Replacements in a minibinder against methylated-DNA--[protein]-cysteine S-methyltransferase

Target sequence: MTLLTTTVETPFGDMSLIGTQECLHVASFTADLDELRDRLAPPLRTHPIRRGETAAASALRAYFAGDIGALDEVAVSQPGGPFHTRVWAAMREVPPGTTVSYTELAARAGAPRAMRAAGSACARNAICLFVPCHRIVRSDGGLGGYYYGLATKRRLLEHESVTER

Starting binder sequence: NFADYYTDKDAEALRDMLEKYRAGELSLEDAAEASAEFEGISEEFLRRKGFTDEEIAEIKEIIKEAFLQ

Predicted starting complex, target first:
């Protein structure tokens, strides 16, 4: 199996993708290929990676052009334990233009008191935007954290809100 | 498949949780909340990090409490 990588220019910086035509495995605001490869599931790390366009890249361009639902149709997969996997799946159910608290996210993943563990899933997310950890916020309305910075998180939420209006 | 997903820092977090729990510094509920993210963590990984079979069994029981109810 050969993995495909491409880098998409976005208003928030370049985003690099690794996956196949059928499934996206990594999406990150970085161009460092070694860092990107380290985010792959171990069996995939030794597969050849070559440049190529995918449906995920097209969806990402559409998302920034105003089609904020474009990412929903892209199949995704990343390594994690059962709890983190349920949390990432629950994140995919949060519509663009809306938010869910860390506490609500933890409840949807089967451990309603484990909001810190739900936050850990956000921090470990290898598939930025397509698994929308930017839509997870604090119950008090604060943004919480974001790997790529709170300014980026705020701008992403604004992008999704303006388009939905 | 996720044996390589967890790190030395994760093992340190579990060791700290277990020590505090055994010392009475964490309730079962708080220990379970602190360890919920490690659901399904492999015994092989924990053995490689120096956990005994008794410690592994206790950690797995604590994690299980996060999902009861």
């Amino acid at each position: 199996m050969t993995l495909l990588t491409t880098t998409v220019e976005t208003p928030f910086g370049d985003m690099s993708l690794i996956g196949t035509q059928e499934c996206l495995h990594v999406a990150s605001f970085t161009a460092d290929l070694d860092e990107l490869r380290d985010r792959l599931a171990p069996p995939l790390r030794t597969h050849p990676i070559r440049r190529g366009e995918t449906a995920a890249a097209s969806a990402l361009r559409a998302y920034f052009a105003g089609d904020i639902g474009a990412l929903d149709e892209v199949a995704v997969s990343q390594p994690g334990g059962p709890f983190h996997t349920r949390v990432w799946a629950a994140m995919r159910e949060v519509p663009p233009g809306t938010t869910v608290s860390y506490t609500e996210l933890a409840a949807r993943a089967g451990a309603p008191r484990a909001m810190r563990a739900a936050g850990s899933a956000c921090a470990r997310n290898a598939i930025c935007l397509f698994v929308p950890c930017h839509r997870i916020v604090r119950s008090d309305g604060g943004l919480g954290g974001y790997y790529y910075g709170l300014a980026t998180k705020r701008r992403l939420l604004e992008h999704e809100s303006v388009t939905e209006r | 498949n996720f044996a390589d997903y967890y790190t030395d820092k994760d093992a340190e977090a579990l060791r700290d949780m277990l020590e505090k729990y055994r010392a009475g510094e964490l309730s079962l509920e708080d220990a379970a909340e602190a360890s919920a993210e490690f659901e399904g963590i492999s015994e092989e990984f924990l053995r490689r990090k120096g956990f005994t079979d008794e410690e592994i069994a206790e950690i797995k029981e604590i994690i299980k409490e996060a999902f009861l109810q």

The target, methylated-DNA--[protein]-cysteine S-methyltransferase, is a DNA repair protein. The site on it comprised a loop at Pro79 to Gly81, the helix beginning at Pro82, and a stretch from Gly110 to Arg124, and it was rich in arginine. The 69-residue starting binder met it with an N-terminal loop, Asp10 in helix 1, an acidic face of helix 2, the loop after that helix, and Phe67 in helix 4.

Nothing here was measured: all structures and outcomes are computed predictions. Each design was made from the best one so far, called the parent sequence, and compared with it. Every replacement refers to the binder.

1. Glu37Asn changed a helix 2 glutamate that lay against the target's His84 and Ala117, hydrogen-bonded to Ser120 and formed a salt bridge with Arg124. The design was predicted to bind far more loosely, and the parent sequence stayed. The binder took a different pose, with Asn37 against the target's Ala114 and Arg116 and hydrogen-bonded to the backbone from Met115 to Ala117. Being shorter and neutral, asparagine probably could not maintain the links that had set the original position.

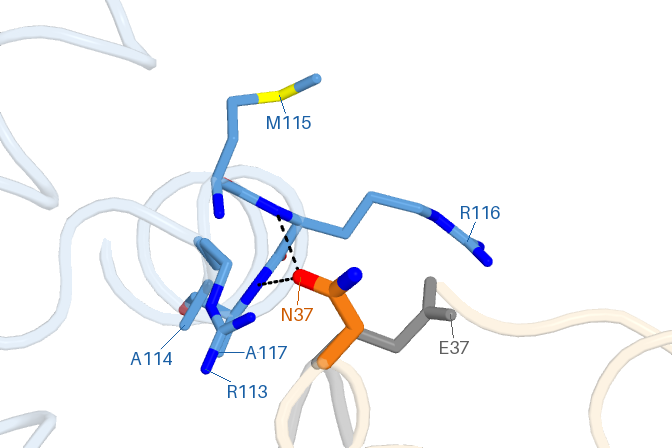
Glu37Asn with the two binders superposed, showing the old side chain in gray, the new one in orange and target residues Arg113 to Ala117 in blue. These views use one predicted model apiece and draw its polar contacts as dashes; only those that persist from model to model count as bonds in the text.

2. Glu39Val/Gly40Ile/Ala66Ser came next. Glu39, in the loop after helix 2, rested on the target's Pro82, hydrogen-bonded to the Phe83 backbone and paired with Arg86. Gly40 grazed the target's Pro82, and Ala66 its Gly110 and Ala111. The short version was a prediction of much worse binding, so the design was dropped. No reliable placement on the target emerged. Losing the carboxylate and crowding the loop were both plausible causes, but could not be separated.

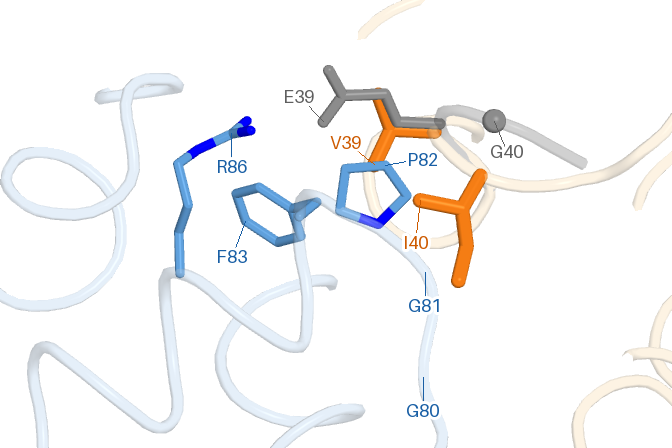
Glu39Val and Gly40Ile, superposed on the parent sequence, beside target residues Gly80 to Phe83 and Arg86.

3. Glu39Asn altered only the glutamate that met the target's Pro82, Phe83 and Arg86. According to the structural model, it greatly decreased binding, and it was not kept. The binder had no convincing pose. Asparagine can still hydrogen-bond, so polarity alone seemed insufficient without glutamate's charge or reach.

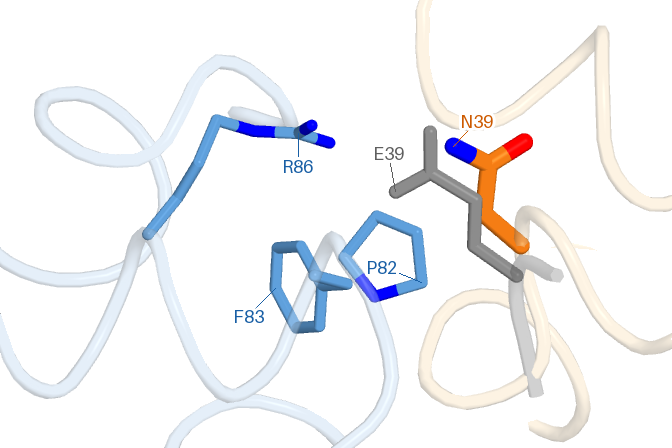
Glu39Asn with target residues Pro82, Phe83 and Arg86.

4. Phe2Trp enlarged an aromatic residue in the N-terminal loop that lay over the target's Gly80, Gly81 and Pro82. This binder was predicted to be tighter and became the parent sequence. Trp2 touched the same target residues. Glycines leave the backbone exposed, and the broader indole ring may have covered that surface more fully.

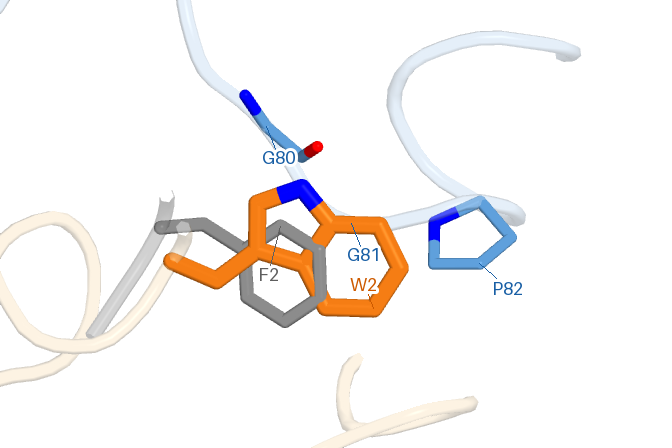
Phe2Trp with target residues Gly80, Gly81 and Pro82.

5. Ala36Pro changed a helix 2 residue that only brushed the target's Phe83, Ala114 and Ala117. In brief, no real change in binding was expected, and the parent sequence kept its alanine. Pro36 sat snugly against those residues and Ala111. The binder's Asp30 and Glu33 picked up the target's Arg116, and Ala32 met Arg113, while Glu33 lost its packing on Arg113 and Phe67 left Gly110. Gains and losses apparently balanced.

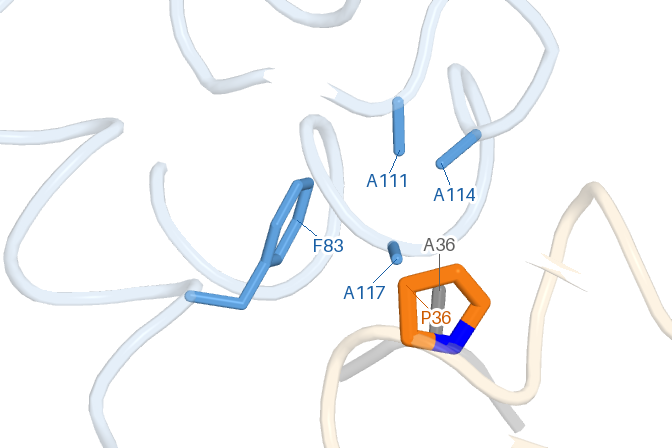
Ala36Pro with target residues Phe83, Ala111, Ala114 and Ala117.

6. Trp2Tyr/Ala34Gly/Ala36Pro combined replacements in the N-terminal loop and helix 2. Trp2 had covered the target's Gly80 to Pro82, Ala34 had no steady contact, and Ala36 lightly touched Phe83, Ala114 and Ala117. The model indicated increased binding, and all three replacements passed into the new parent sequence.

Tyr2 touched only the target's Gly80, Gly34 came close to Arg116 and Ala117, and Pro36 packed as in design 5. Again the binder's Asp30 and Glu33 engaged the target's Arg116 and Ala32 met Arg113, while some packing by Tyr5, Glu33 and Phe67 was lost. Glycine may have let helix 2 settle closer. Proline alone had been neutral, but neither of the other replacements was isolated, so the gain belonged to the combination.

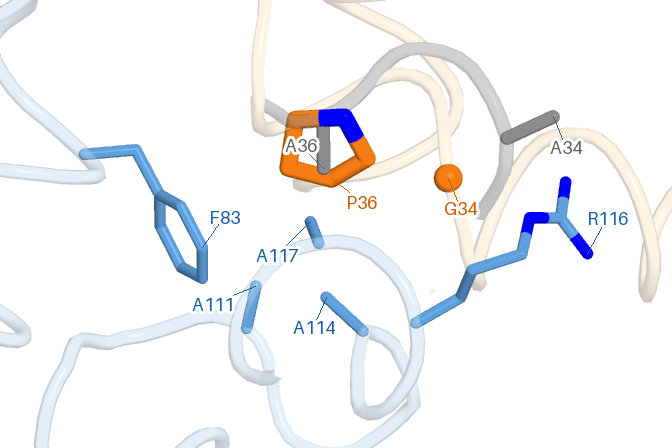
Ala36Pro and Ala34Gly with target residues Phe83, Ala111, Ala114, Arg116 and Ala117.

7. Glu33Asp shortened a helix 2 side chain that lay along the target's Arg116 and formed a salt bridge with it, while its backbone bonded to those of Arg116 and Ala117. Predicted binding was on par with the parent sequence, which was retained. Asp33 lost the salt bridge but kept the packing and backbone bonds, and added hydrogen bonds to the target's Met115 and Arg116 backbone. These probably compensated.

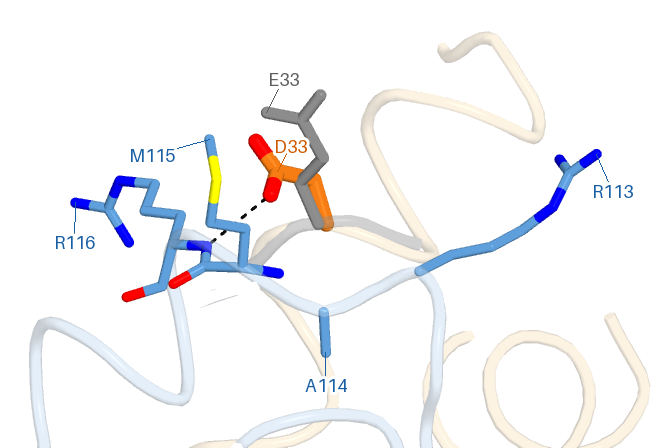
Glu33Asp with target residues Arg113 to Arg116.

8. Glu39Tyr put an aromatic ring in place of the carboxylate that bridged the target's Phe83 backbone and Arg86. The forecast, in short, was much worse binding, and the design was set aside. It gave no dependable pose. Tyrosine offers length and a hydroxyl, but presumably neither made up for the missing charge.

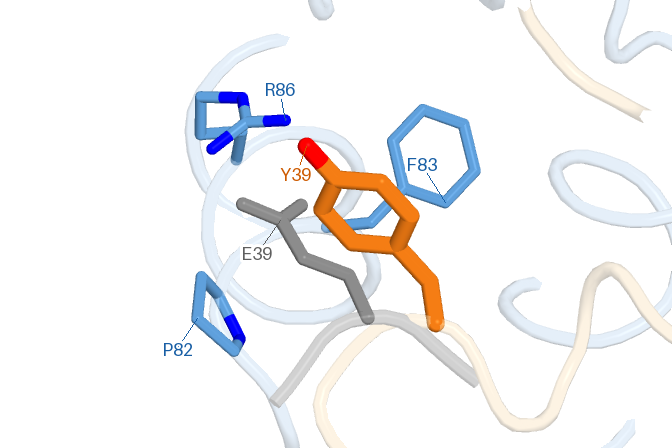
Glu39Tyr with target residues Pro82, Phe83 and Arg86.

9. Glu39Ile placed a branched hydrocarbon where glutamate rested on the target's Pro82 and bonded to Phe83 and Arg86. In the structural model, binding decreased sharply, so Glu39 stayed. The complex could not be placed with confidence. Isoleucine might suit a proline surface, but it offers nothing to a backbone amide or an arginine.

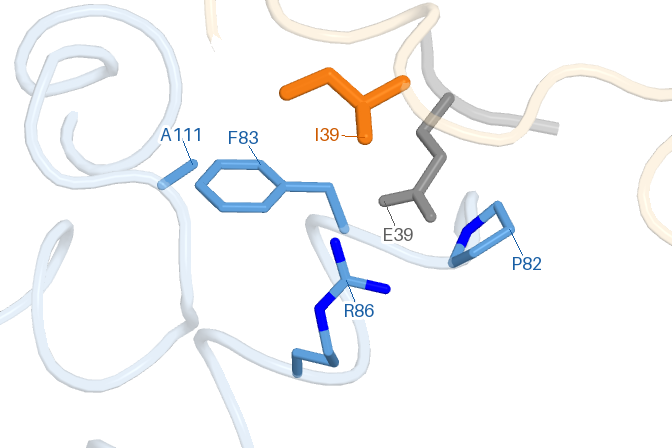
Glu39Ile with target residues Pro82, Phe83, Arg86 and Ala111.

10. Ala32Val added bulk to a helix 2 residue lying against the target's Arg113. The binder was expected to hold about as tightly as the parent sequence and was not adopted. Val32 kept that contact. The binder's Glu65 gained a salt bridge and a backbone hydrogen bond with Arg113, and Phe67 regained the target's Gly110, but Pro36 lost Ala111 and Glu37 lost Ala117. The extra bulk seemed to redistribute contacts without net benefit.

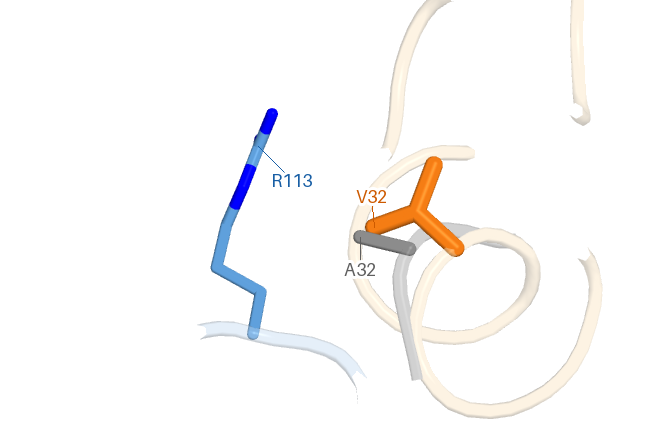
Ala32Val with target residue Arg113.

11. Glu39Arg reversed the charge on the residue contacting the target's Pro82, Phe83 and Arg86. The prediction came down to far worse binding, and the parent sequence stood. No trustworthy pose was found. Repulsion from the target's Arg86 may have contributed, but neutral replacements had fared similarly, so loss of the carboxylate was the simpler explanation.

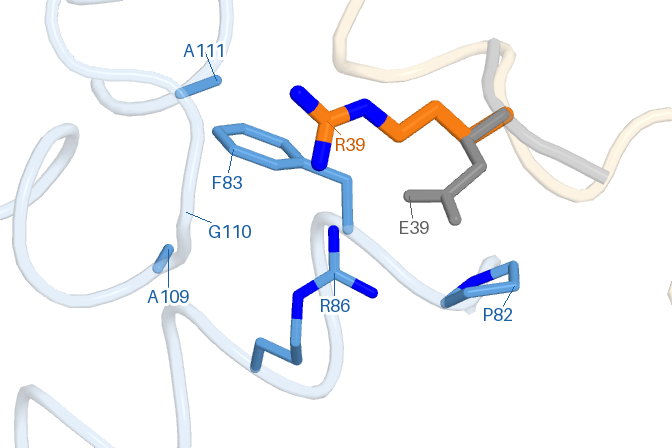
Glu39Arg, superposed on the parent sequence, with target residues Pro82, Phe83, Arg86 and Ala109 to Ala111.

12. Pro36Val exchanged the ring nestled among the target's Phe83, Ala111, Ala114 and Ala117. According to the model, this greatly decreased binding, and proline was retained. Val36 reached only Phe83 and Ala114. The binder's Asp30 and Glu33 lost backbone bonds to the target's Arg116 and Ala32 left Arg113, although Glu29 and Glu33 now packed on Arg113 and Glu37 bonded to His84. Since alanine had been tolerated here, valine's branched shape probably fitted poorly and displaced the helix.

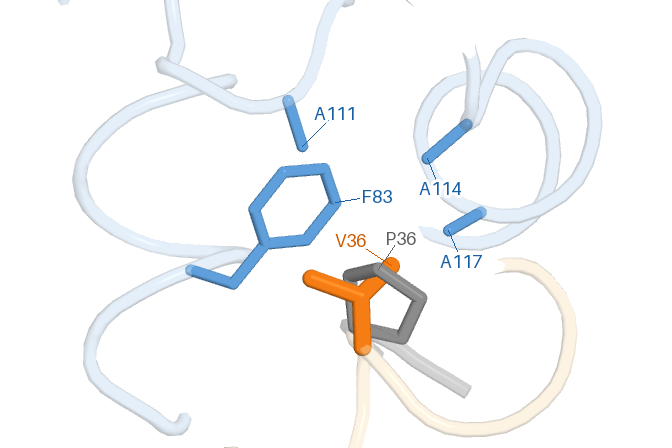
Pro36Val with target residues Phe83, Ala111, Ala114 and Ala117.

13. Asp10Lys/Glu29Phe/Glu37Lys replaced three acidic residues. Asp10 and Glu37 had paired with the target's Arg124 and Glu29 with Arg113, and Glu37 had also contacted His84, Ala117 and Ser120. The binder was predicted to be far looser and was discarded. It had no well-defined pose. Removing these salt bridges while bringing lysines toward an arginine was probably costly, though no single replacement could be blamed.

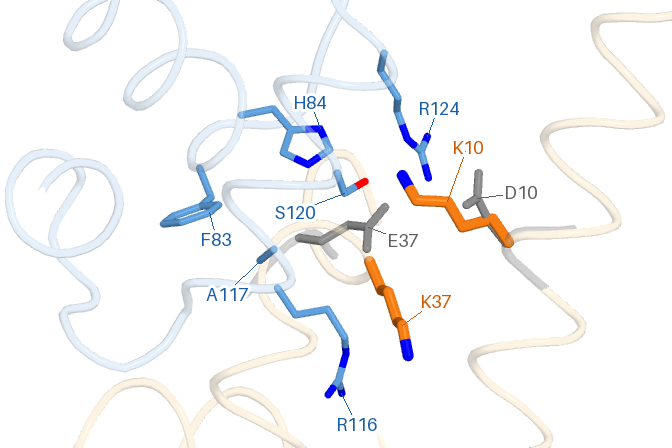
Glu37Lys and Asp10Lys, superposed on the parent sequence, with target residues including His84, Ser120 and Arg124.

14. Gly34Ala/Pro36Ala/Glu37Ile restored two starting alanines and made position 37 hydrophobic. Gly34 had skimmed the target's Arg116 and Ala117, Pro36 had filled the patch by Phe83, and Glu37 had bonded to Ser120 and Arg124. In short, much worse binding was expected, and the parent sequence remained. The pose was unresolved. Both alanines had been present in earlier, well-placed complexes, making Ile37 the main suspect, although it was not tried alone.

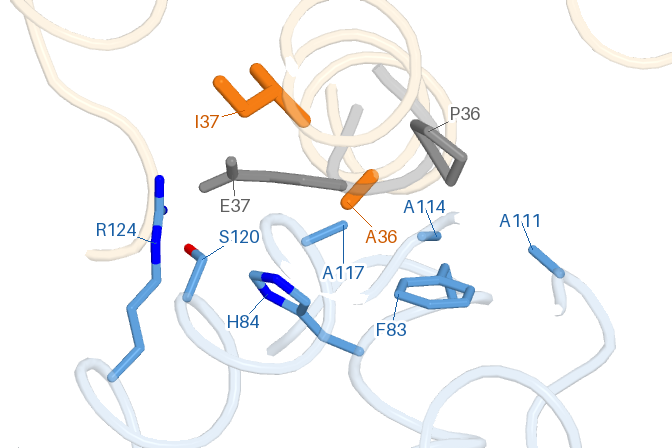
Pro36Ala and Glu37Ile, superposed on the parent sequence, with target residues including Phe83, Ala117, Ser120 and Arg124.

15. Tyr2Phe/Pro36Ala/Phe38Tyr involved Tyr2 on the target's Gly80, Pro36 on the patch by Phe83, and Phe38, which had no steady target contact. The model showed decreased binding, less drastically than in design 14, and the design was not kept. Neither Phe2 nor Tyr38 held a contact, and Ala36 only brushed the patch. Backbone bonds from the binder's Asp30 and Glu33 to the target's Arg116 disappeared, while Glu33 returned to Arg113 and Phe67 to Gly110. This reversed the shift seen with proline, but the cost could have been shared among the replacements.

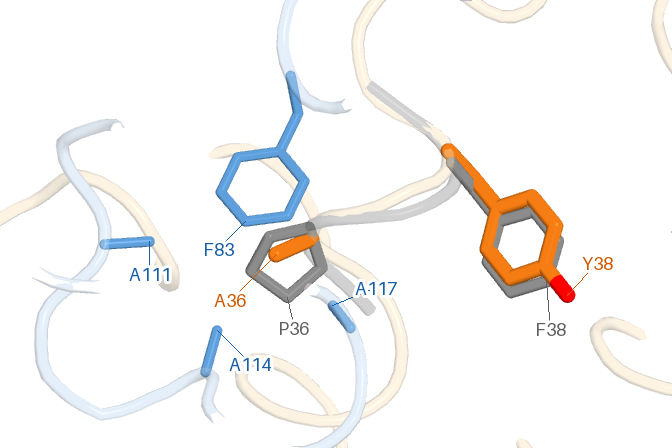
Pro36Ala and Phe38Tyr with target residues Phe83, Ala111, Ala114 and Ala117.

16. Gly40Ser added a small side chain to the loop residue that grazed the target's Pro82. Predicted binding was far looser than for the parent sequence, so glycine stayed. Ser40 packed against Pro82, and the contacts did not explain the loss. The loop may need a backbone conformation that favors glycine, which would also fit design 2.

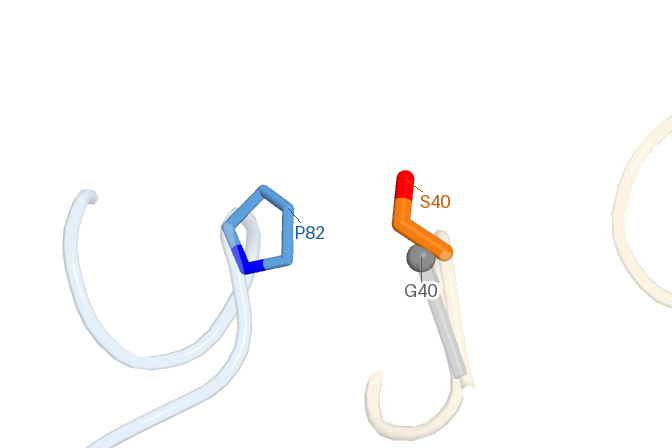
Gly40Ser with target residue Pro82.

17. Tyr2Arg/Glu29Met/Ala32Arg changed Tyr2, on the target's Gly80, along with Glu29 and Ala32, which respectively paired with and lay against its Arg113. The upshot was a prediction of much worse binding, and the design was dropped. Arg2 and Met29 made no steady contact, and Arg32 pressed a like charge against the target's Arg113. The binder's Pro36 lost Ala111, and Gln69 lost Arg113. Trading attraction for repulsion probably hurt, as may the loss of the aromatic ring.

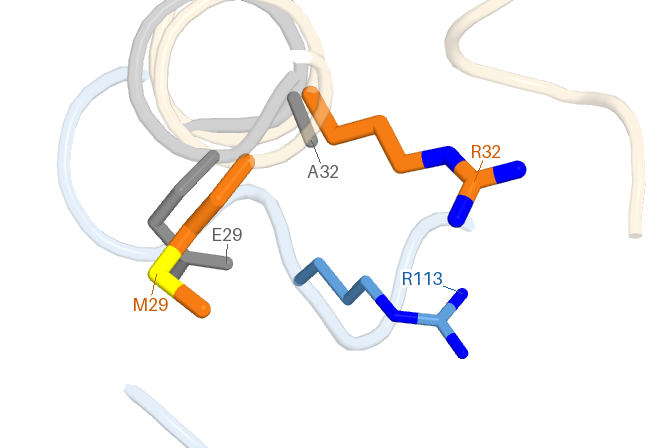
Ala32Arg and Glu29Met with target residue Arg113.

18. Asp4Trp/Glu33Val/Phe67Met altered Asp4, on the target's Pro42, Glu33, on Arg116 and Ala117, and Phe67, on Phe83 and Ala111. According to the structural model, binding decreased greatly, and the parent sequence was unchanged. Trp4 still touched the target's Pro42, but Val33 reached only Arg113, and Met67 merely skimmed Arg86 and Gly110. The binder's Asp30, Ala32 and Glu37 also lost contacts. Both the Arg116 network and the aromatic packing had eroded, and either could have accounted for the result.

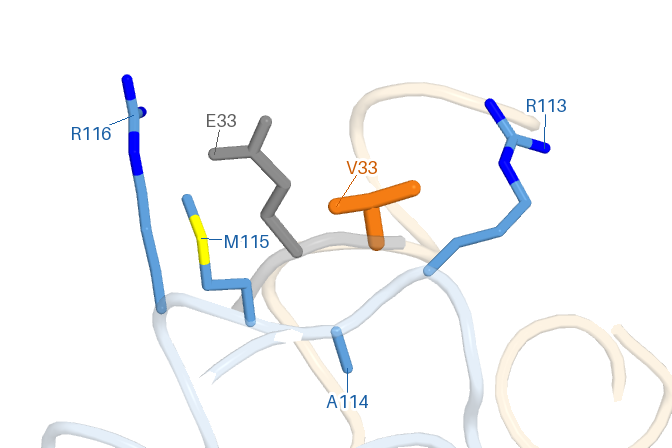
Glu33Val with target residues Arg113 to Arg116.

The best design overall was design 6, which differed from the start by Phe2Tyr/Ala34Gly/Ala36Pro. It had a confidently modelled interface and was predicted to bind better than the starting binder.

Final binder sequence: NYADYYTDKDAEALRDMLEKYRAGELSLEDAAEGSPEFEGISEEFLRRKGFTDEEIAEIKEIIKEAFLQ

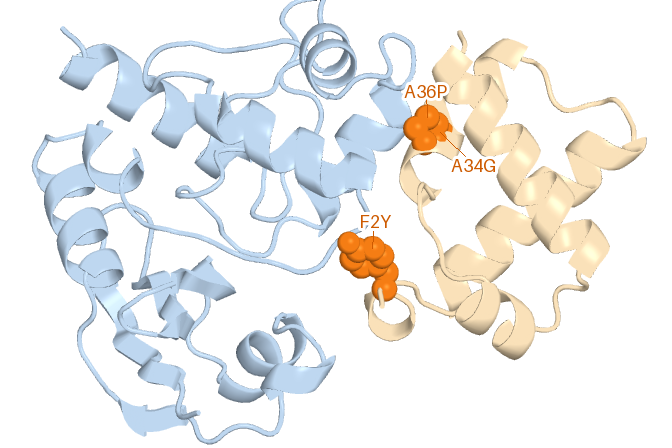
The whole final complex, with the target in pale blue, the binder in pale orange and the side chains that differ from the start as orange spheres.

For this target, the predictions favor an acidic binder face built around a compact hydrophobic contact. The clearest preferences were for Glu39, which met the target's Phe83 backbone and Arg86, and Glu37, which met Ser120 and Arg124. The binder's Asp10, Glu29 and Asp30 supplied further salt bridges, though none was tested alone, and position 33 accepted either glutamate or aspartate against the target's Arg116.

The favored binder also had glycine at 40, a small nonpolar residue at 32, and proline at 36 together with glycine at 34. An aromatic residue at 2 and Tyr5 covered the target's loop around Gly80, while Phe67 lay on its Phe83 and Ala111. The predictions argue against removing the carboxylate at 37 or 39, placing valine at 36 or adding a side chain at 40, and, less directly, against bringing positive charge near the target's arginines.